# Mutational analysis of a minibinder against a Peptidase A2 domain-containing protein

The target is a Peptidase A2 domain-containing protein from Cyanophyceae.

Target sequence: MTITRFPYKRIRGIDQPIIPIGLEMNDLWLPLEVYIDTGAEYTVIESRIAESVGFNYRQGKRIYLKVGNGSLITVYLNRLNLQLGKIRLLCRVGFSDQLNVNYNILGKVDIFEKFKVCFAQAERMITFEKIKESS

Starting binder sequence: MNEYLRIFREMQVKVIRQLKEYLREAIRRLRNHDDDDGDDDDDRLNIVKTIIRLIKAIAYWEEKFRRS

All structures and binding outcomes described here come from prediction, and none has been measured.

## The contacts around target Leu28 and Leu30

The first variant, Y22F, leaves predicted affinity essentially unchanged. Position 22, in the binder's first helix, rests against target Leu28 as either tyrosine or phenylalanine, so the hydroxyl appears to contribute little. The starting design remains the parent sequence.

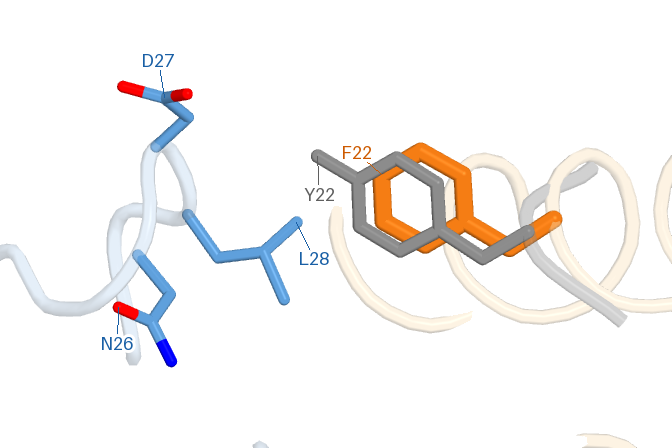
Y22F beside target Asn26, Asp27 and Leu28, with the old side chain in gray, the new one in orange and target residues in blue. Here and below, any dashes link polar atoms that lie close in one sampled model; only those that persist from model to model count as bonds in the text.

With W61A, in the second helix, computed binding drops sharply. Binder Trp61 lies against target Leu30, Leu32 and Ile49 and hydrogen-bonds to Ser52. Alanine can reproduce little of this, and the model no longer places the binder with confidence. Trp61 is retained.

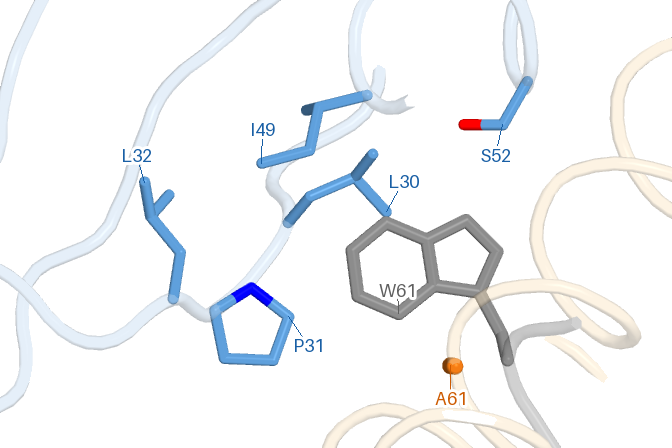
W61A with target Leu30, Leu32, Ile49 and Ser52.

W61V is likewise far less likely to bind, by the model, and is discarded. Again no reliable complex emerges. Valine is hydrophobic but short, which suggests that this nonpolar patch needs a side chain with more bulk and reach.

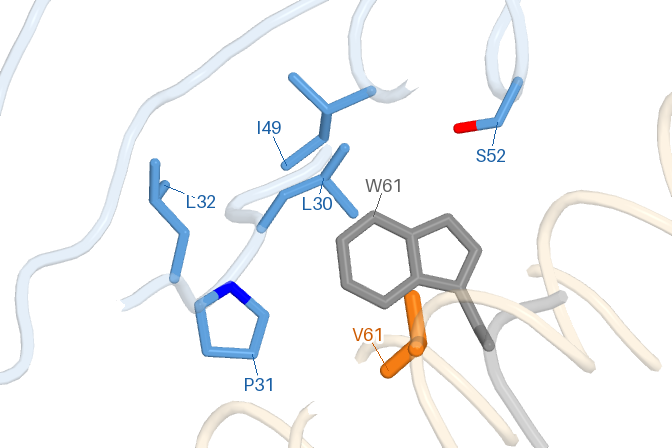
W61V with target Leu30, Leu32, Ile49 and Ser52.

Predicted affinity is higher for V15L. In the first helix, binder Val15 touches only target Leu30, whereas the longer leucine also reaches Leu28, plausibly burying more nonpolar surface. Binder Tyr4 and Ile7 also gain contacts with target Arg5 and Lys86, respectively. This variant becomes the parent sequence.

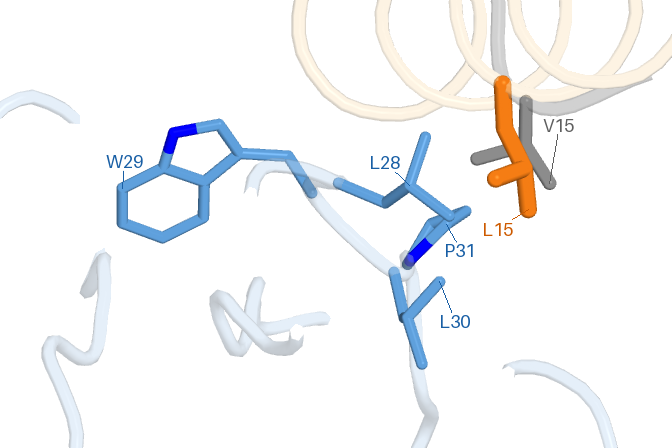
V15L with target Leu28, Trp29, Leu30 and Pro31.

W61F has no appreciable predicted effect. Phenylalanine sits against target Leu30 and Ser52, giving up the tryptophan's hydrogen bond and its contacts with Leu32 and Ile49, while binder Leu15 gains target Pro31. Given the alanine and valine results, a large ring seems to matter more than the hydrogen bond. The parent keeps Trp61.

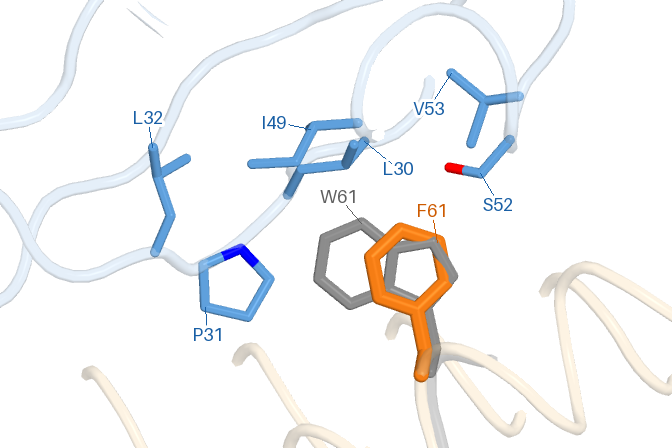
W61F with target Leu30, Leu32, Ile49 and Ser52.

## Target Pro31 and the N-terminal strand

Computed binding goes down with Q12I, which is not kept. Binder Gln12, in the first helix, lies against target Pro31, but the shorter, branched isoleucine only grazes it. Other contacts shift in both directions: binder Tyr4 trades target Thr4 for Pro20, binder Glu3 loses target Lys86, and binder Phe8 and Tyr60 gain target Glu33 and Glu46, respectively. Added hydrophobicity seems not to compensate for a poorer fit.

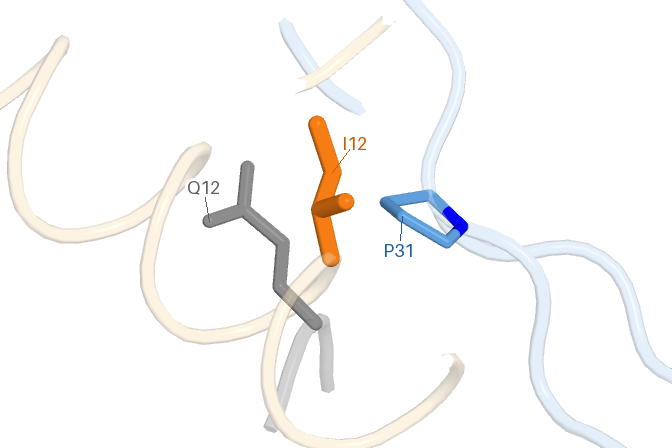
Q12I beside target Pro31.

The predicted effect of Y4E is positive. Near the start of the first helix, binder Tyr4 contacts target Thr4, Arg5, Phe6 and Gly85, and glutamate keeps all but Arg5. Binder Leu5 now reaches target Pro7 and Pro20, although the salt bridge from binder Glu3 to target Lys86 is lost. Removing the ring may let this end of the helix settle better against the target. Y4E joins V15L in the parent sequence.

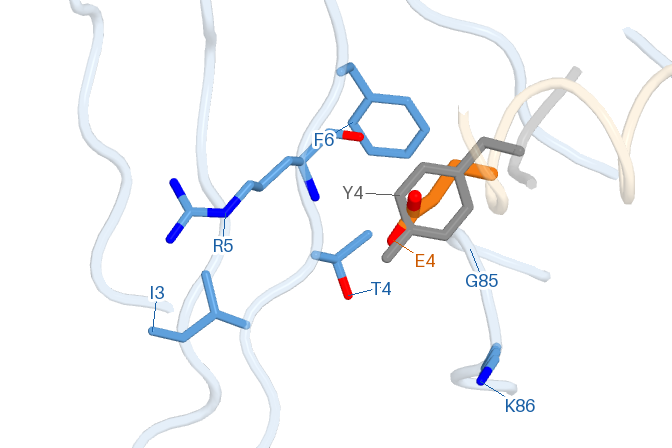
Y4E with target Thr4, Arg5, Phe6 and Gly85.

## The target helix and the binder's periphery

R53T makes little difference to computed binding and is not adopted. Binder Arg53, in the second helix, touches target Gly54, just beyond the target's helix, while threonine only brushes Ser52. Binder Glu4 gains target Arg5. The arginine's contact appears dispensable.

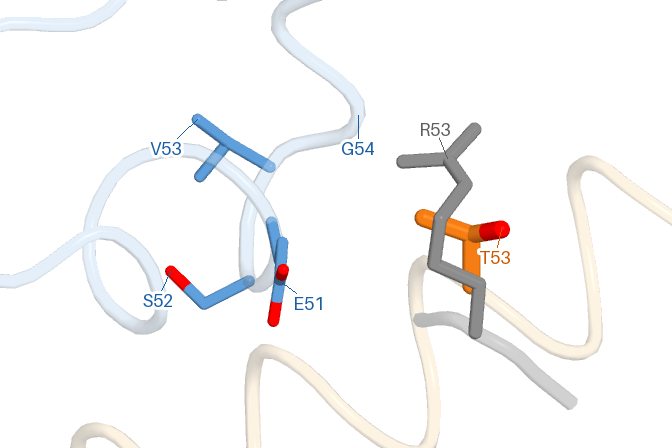
R53T with target Ser52, Val53 and Gly54.

Predicted affinity holds level with D43G. Neither residue at this position in the binder's second helix makes a persistent target contact, and the parent is unchanged.

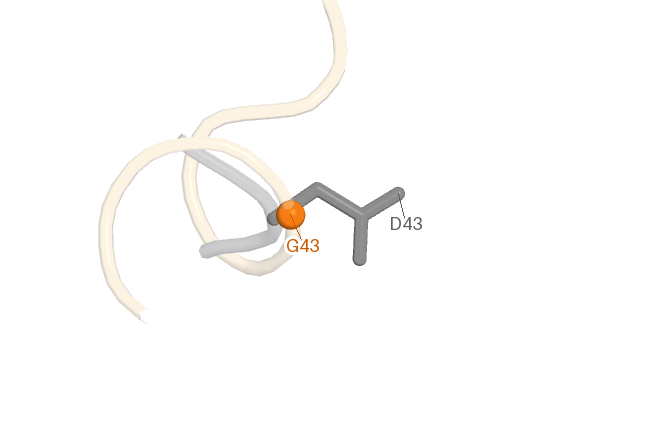
D43G, with no target residue close enough to be drawn.

D34E is also neutral in the prediction and is set aside. It lengthens an acidic side chain at the end of the binder's first helix, which engages the target neither before nor after.

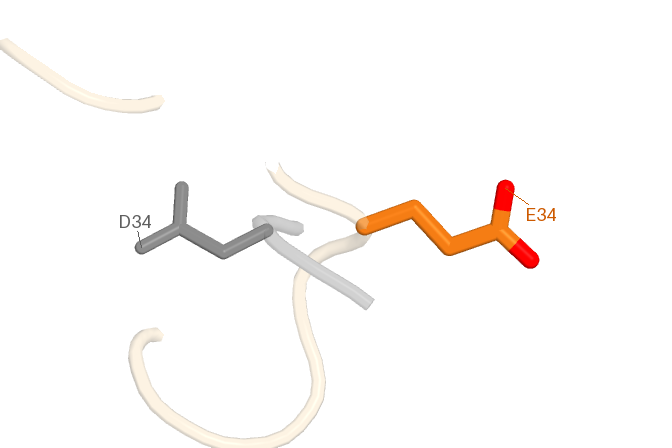
D34E, with no target residue near enough to appear.

## Aromatic positions across the binding face

The Y22N variant is about as likely to bind as its parent, by the model. The small, polar asparagine almost loses touch with target Leu28, while target Ser52 exchanges binder Tyr60 for Arg53 and Ala57. A ring at position 22 thus seems unnecessary, though the parent keeps Tyr22.

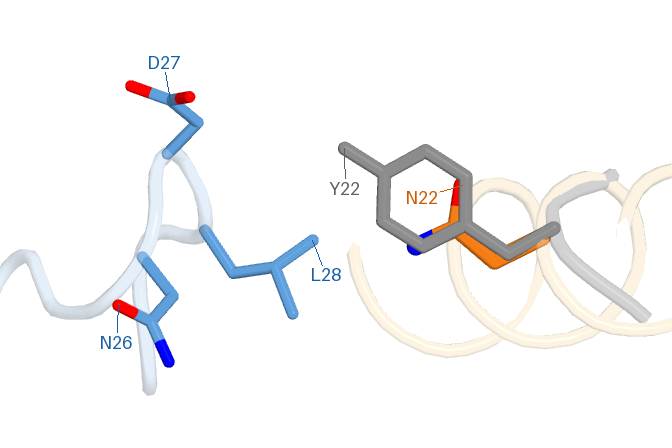
Y22N beside target Asn26, Asp27 and Leu28.

For F8Y, computed binding scarcely moves. Either ring at this first-helix position lies against target Pro20, Pro31 and Leu32, so the hydroxyl is accommodated without evident benefit. Phe8 stays.

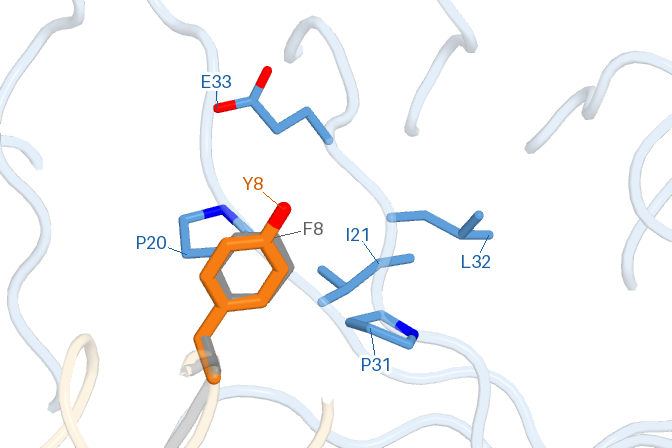
F8Y with target Pro20, Pro31 and Leu32.

Y60D produces no clear change in predicted affinity. Binder Tyr60, in the second helix, rests on target Arg48 and Ser52, whereas aspartate forms no lasting contact, even with the positive Arg48 nearby. New contacts from binder Ala57 to target Ser52 and from binder Trp61 to target Pro31 may offset the loss. The mutation is not carried forward.

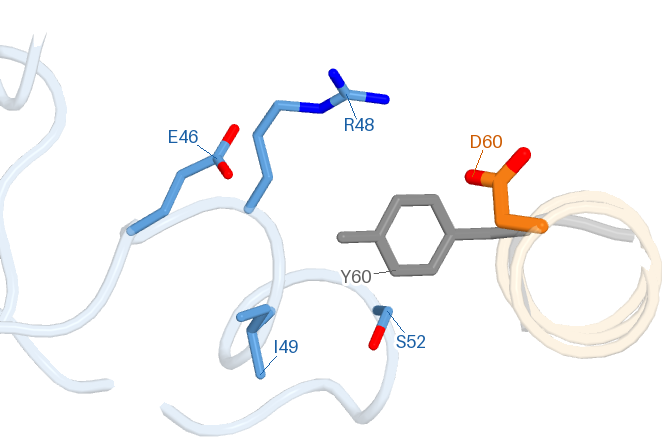
Y60D with target Glu46, Arg48, Ile49 and Ser52.

Predicted affinity is lower with E4W. Tryptophan keeps target Phe6 and Gly85 but loses Thr4, and binder Leu5 comes away from target Pro7 and Pro20. The salt bridge between binder Glu3 and target Lys86 returns without rescuing the variant. As with the original tyrosine, a bulky ring here appears to hinder Leu5, and Glu4 is retained.

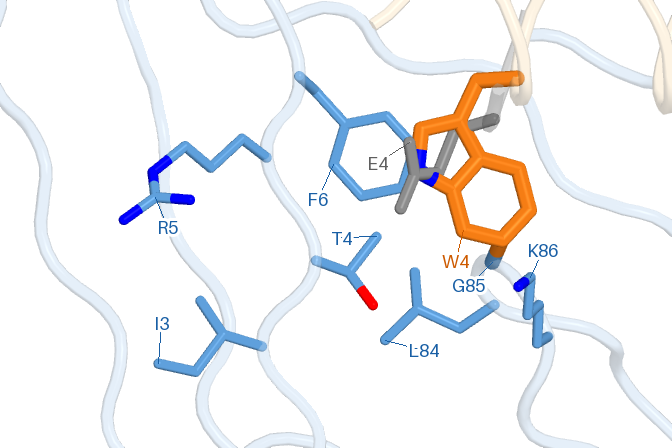
E4W with target Thr4, Phe6, Gly85 and Lys86.

Computed binding goes up with the double mutation Y22L/W61F. Leu22 preserves the tyrosine's contact with target Leu28. Phe61 again lies on target Leu30 and Ser52, without the tryptophan's hydrogen bond or its reach to Leu32 and Ile49. Binder Arg53 and Ala57 gain target Ser52, while binder Tyr60 leaves it and hydrogen-bonds to target Glu46.

W61F alone was neutral in an earlier parent and Y22L is untested alone, so the gain cannot be assigned to either, and the contacts offer no clear explanation. Both mutations enter the parent sequence.

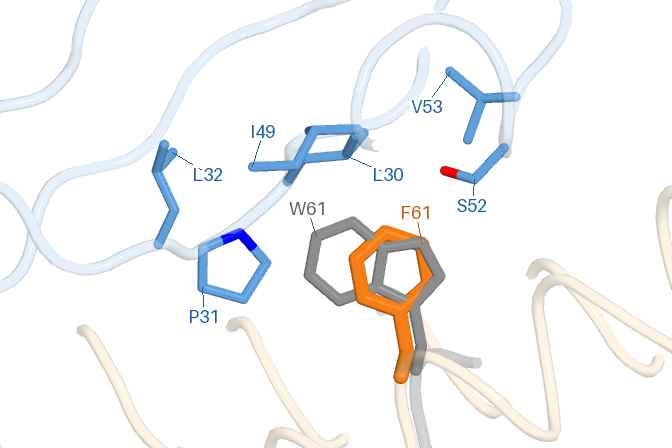
The W61F mutation of Y22L/W61F, with target Leu30, Leu32, Ile49 and Ser52.

## The first helix and the acidic linker region

In the new parent, D43G again has a negligible predicted effect. Binder position 43 still makes no sustained contact with the target, and aspartate stays.

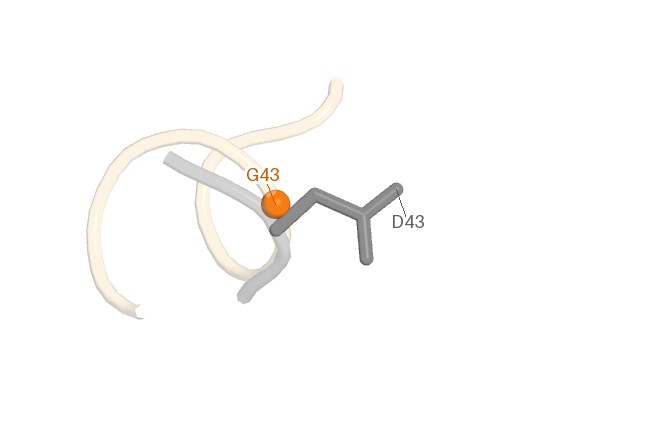
D43G, with no target residue within drawing range.

I7P makes the binder less likely to bind, by the model, and is rejected. Binder Ile7 lies against target Lys86, whereas proline only skims Gln83, Gly85 and Lys86. Binder Asn2 loses its hydrogen bond to the backbone of target Arg5, and binder Glu3 and Glu4 lose target Lys86 and Gly85, respectively. Proline lacks the amide hydrogen needed for helical hydrogen bonding and probably distorts the start of the first helix.

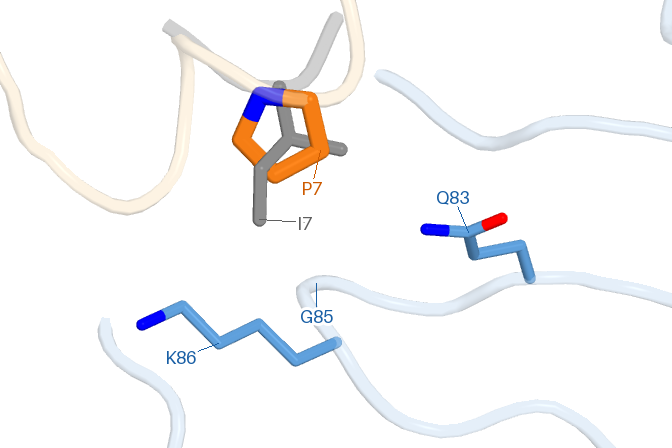
I7P with target Gln83, Gly85 and Lys86.

Computed binding is much the same with D40T. The position lies in the acidic loop linking the binder's helices, where neither side chain holds a target contact. The parent keeps Asp40.

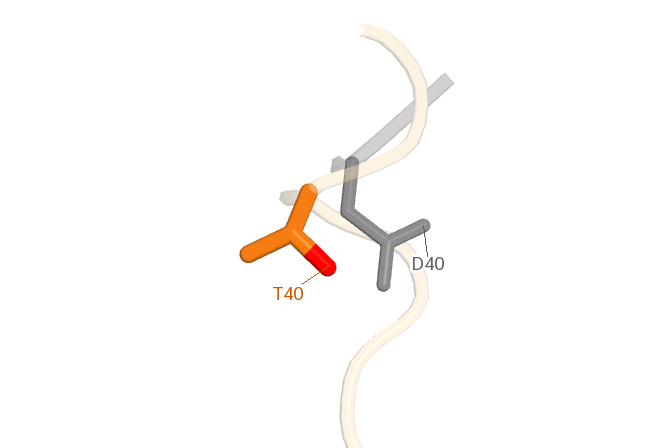
D40T, with no target residue close enough to be shown.

The predicted effect of L15T/L19I, both in the first helix, is negative. Binder Thr15 keeps target Pro31 and hydrogen-bonds to the backbone of Trp29, but loses the leucine's contacts with Leu28 and Leu30. Ile19 gives up the faint contact of Leu19 with target Leu28. Binder Tyr60 and Phe61 gain target Ile49, and Phe61 leaves Ser52. Lost nonpolar packing would agree with the V15L result, although neither mutation is tested separately. The pair is discarded.

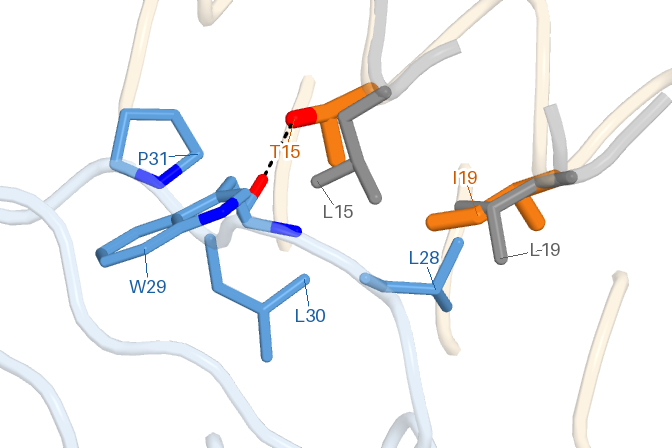
L15T/L19I with target Leu28, Trp29, Leu30 and Pro31.

## What the target asks of a binder

The best design carries Y4E/V15L/Y22L/W61F. Its predicted affinity is far higher than that of the starting design, and its interface is modelled with confidence.

Final binder sequence: MNEELRIFREMQVKLIRQLKELLREAIRRLRNHDDDDGDDDDDRLNIVKTIIRLIKAIAYFEEKFRRS

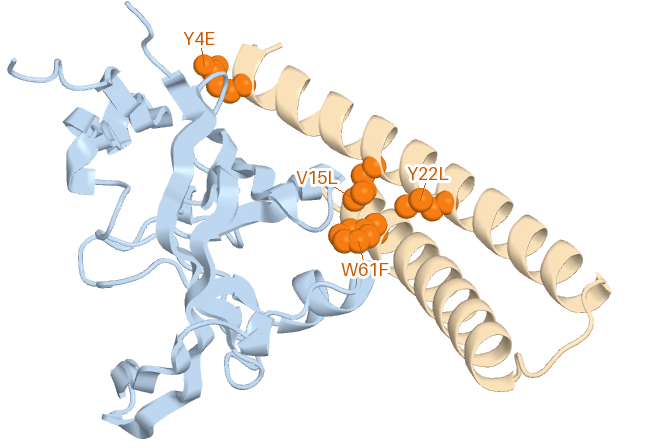
The final complex, with the target in pale blue, the binder in pale orange and the side chains that differ from the start as orange spheres.

The predictions favor nonpolar coverage of target Leu28, Leu30 and Pro31. Binder position 61 needs a large aromatic residue, either tryptophan or phenylalanine, and position 15 does better with leucine than with valine. Position 8 accepts phenylalanine or tyrosine against target Pro20, Pro31 and Leu32. Binder Met11 and Phe65 also cover Pro31, but remain untested.

At the target's N-terminal strand, the predictions favor glutamate at binder position 4, which contacts target Thr4, Arg5 and Phe6 in the final design and appears to let binder Leu5 reach target Pro7 and Pro20. Binder positions 22, 53 and 60 are more permissive, and the substitutions tried at 34, 40 and 43 make no appreciable difference.

The choices to avoid, by the model, are a small side chain at binder position 61, a bulky ring at 4, proline at 7, isoleucine in place of Gln12, and the pairing of Thr15 with Ile19.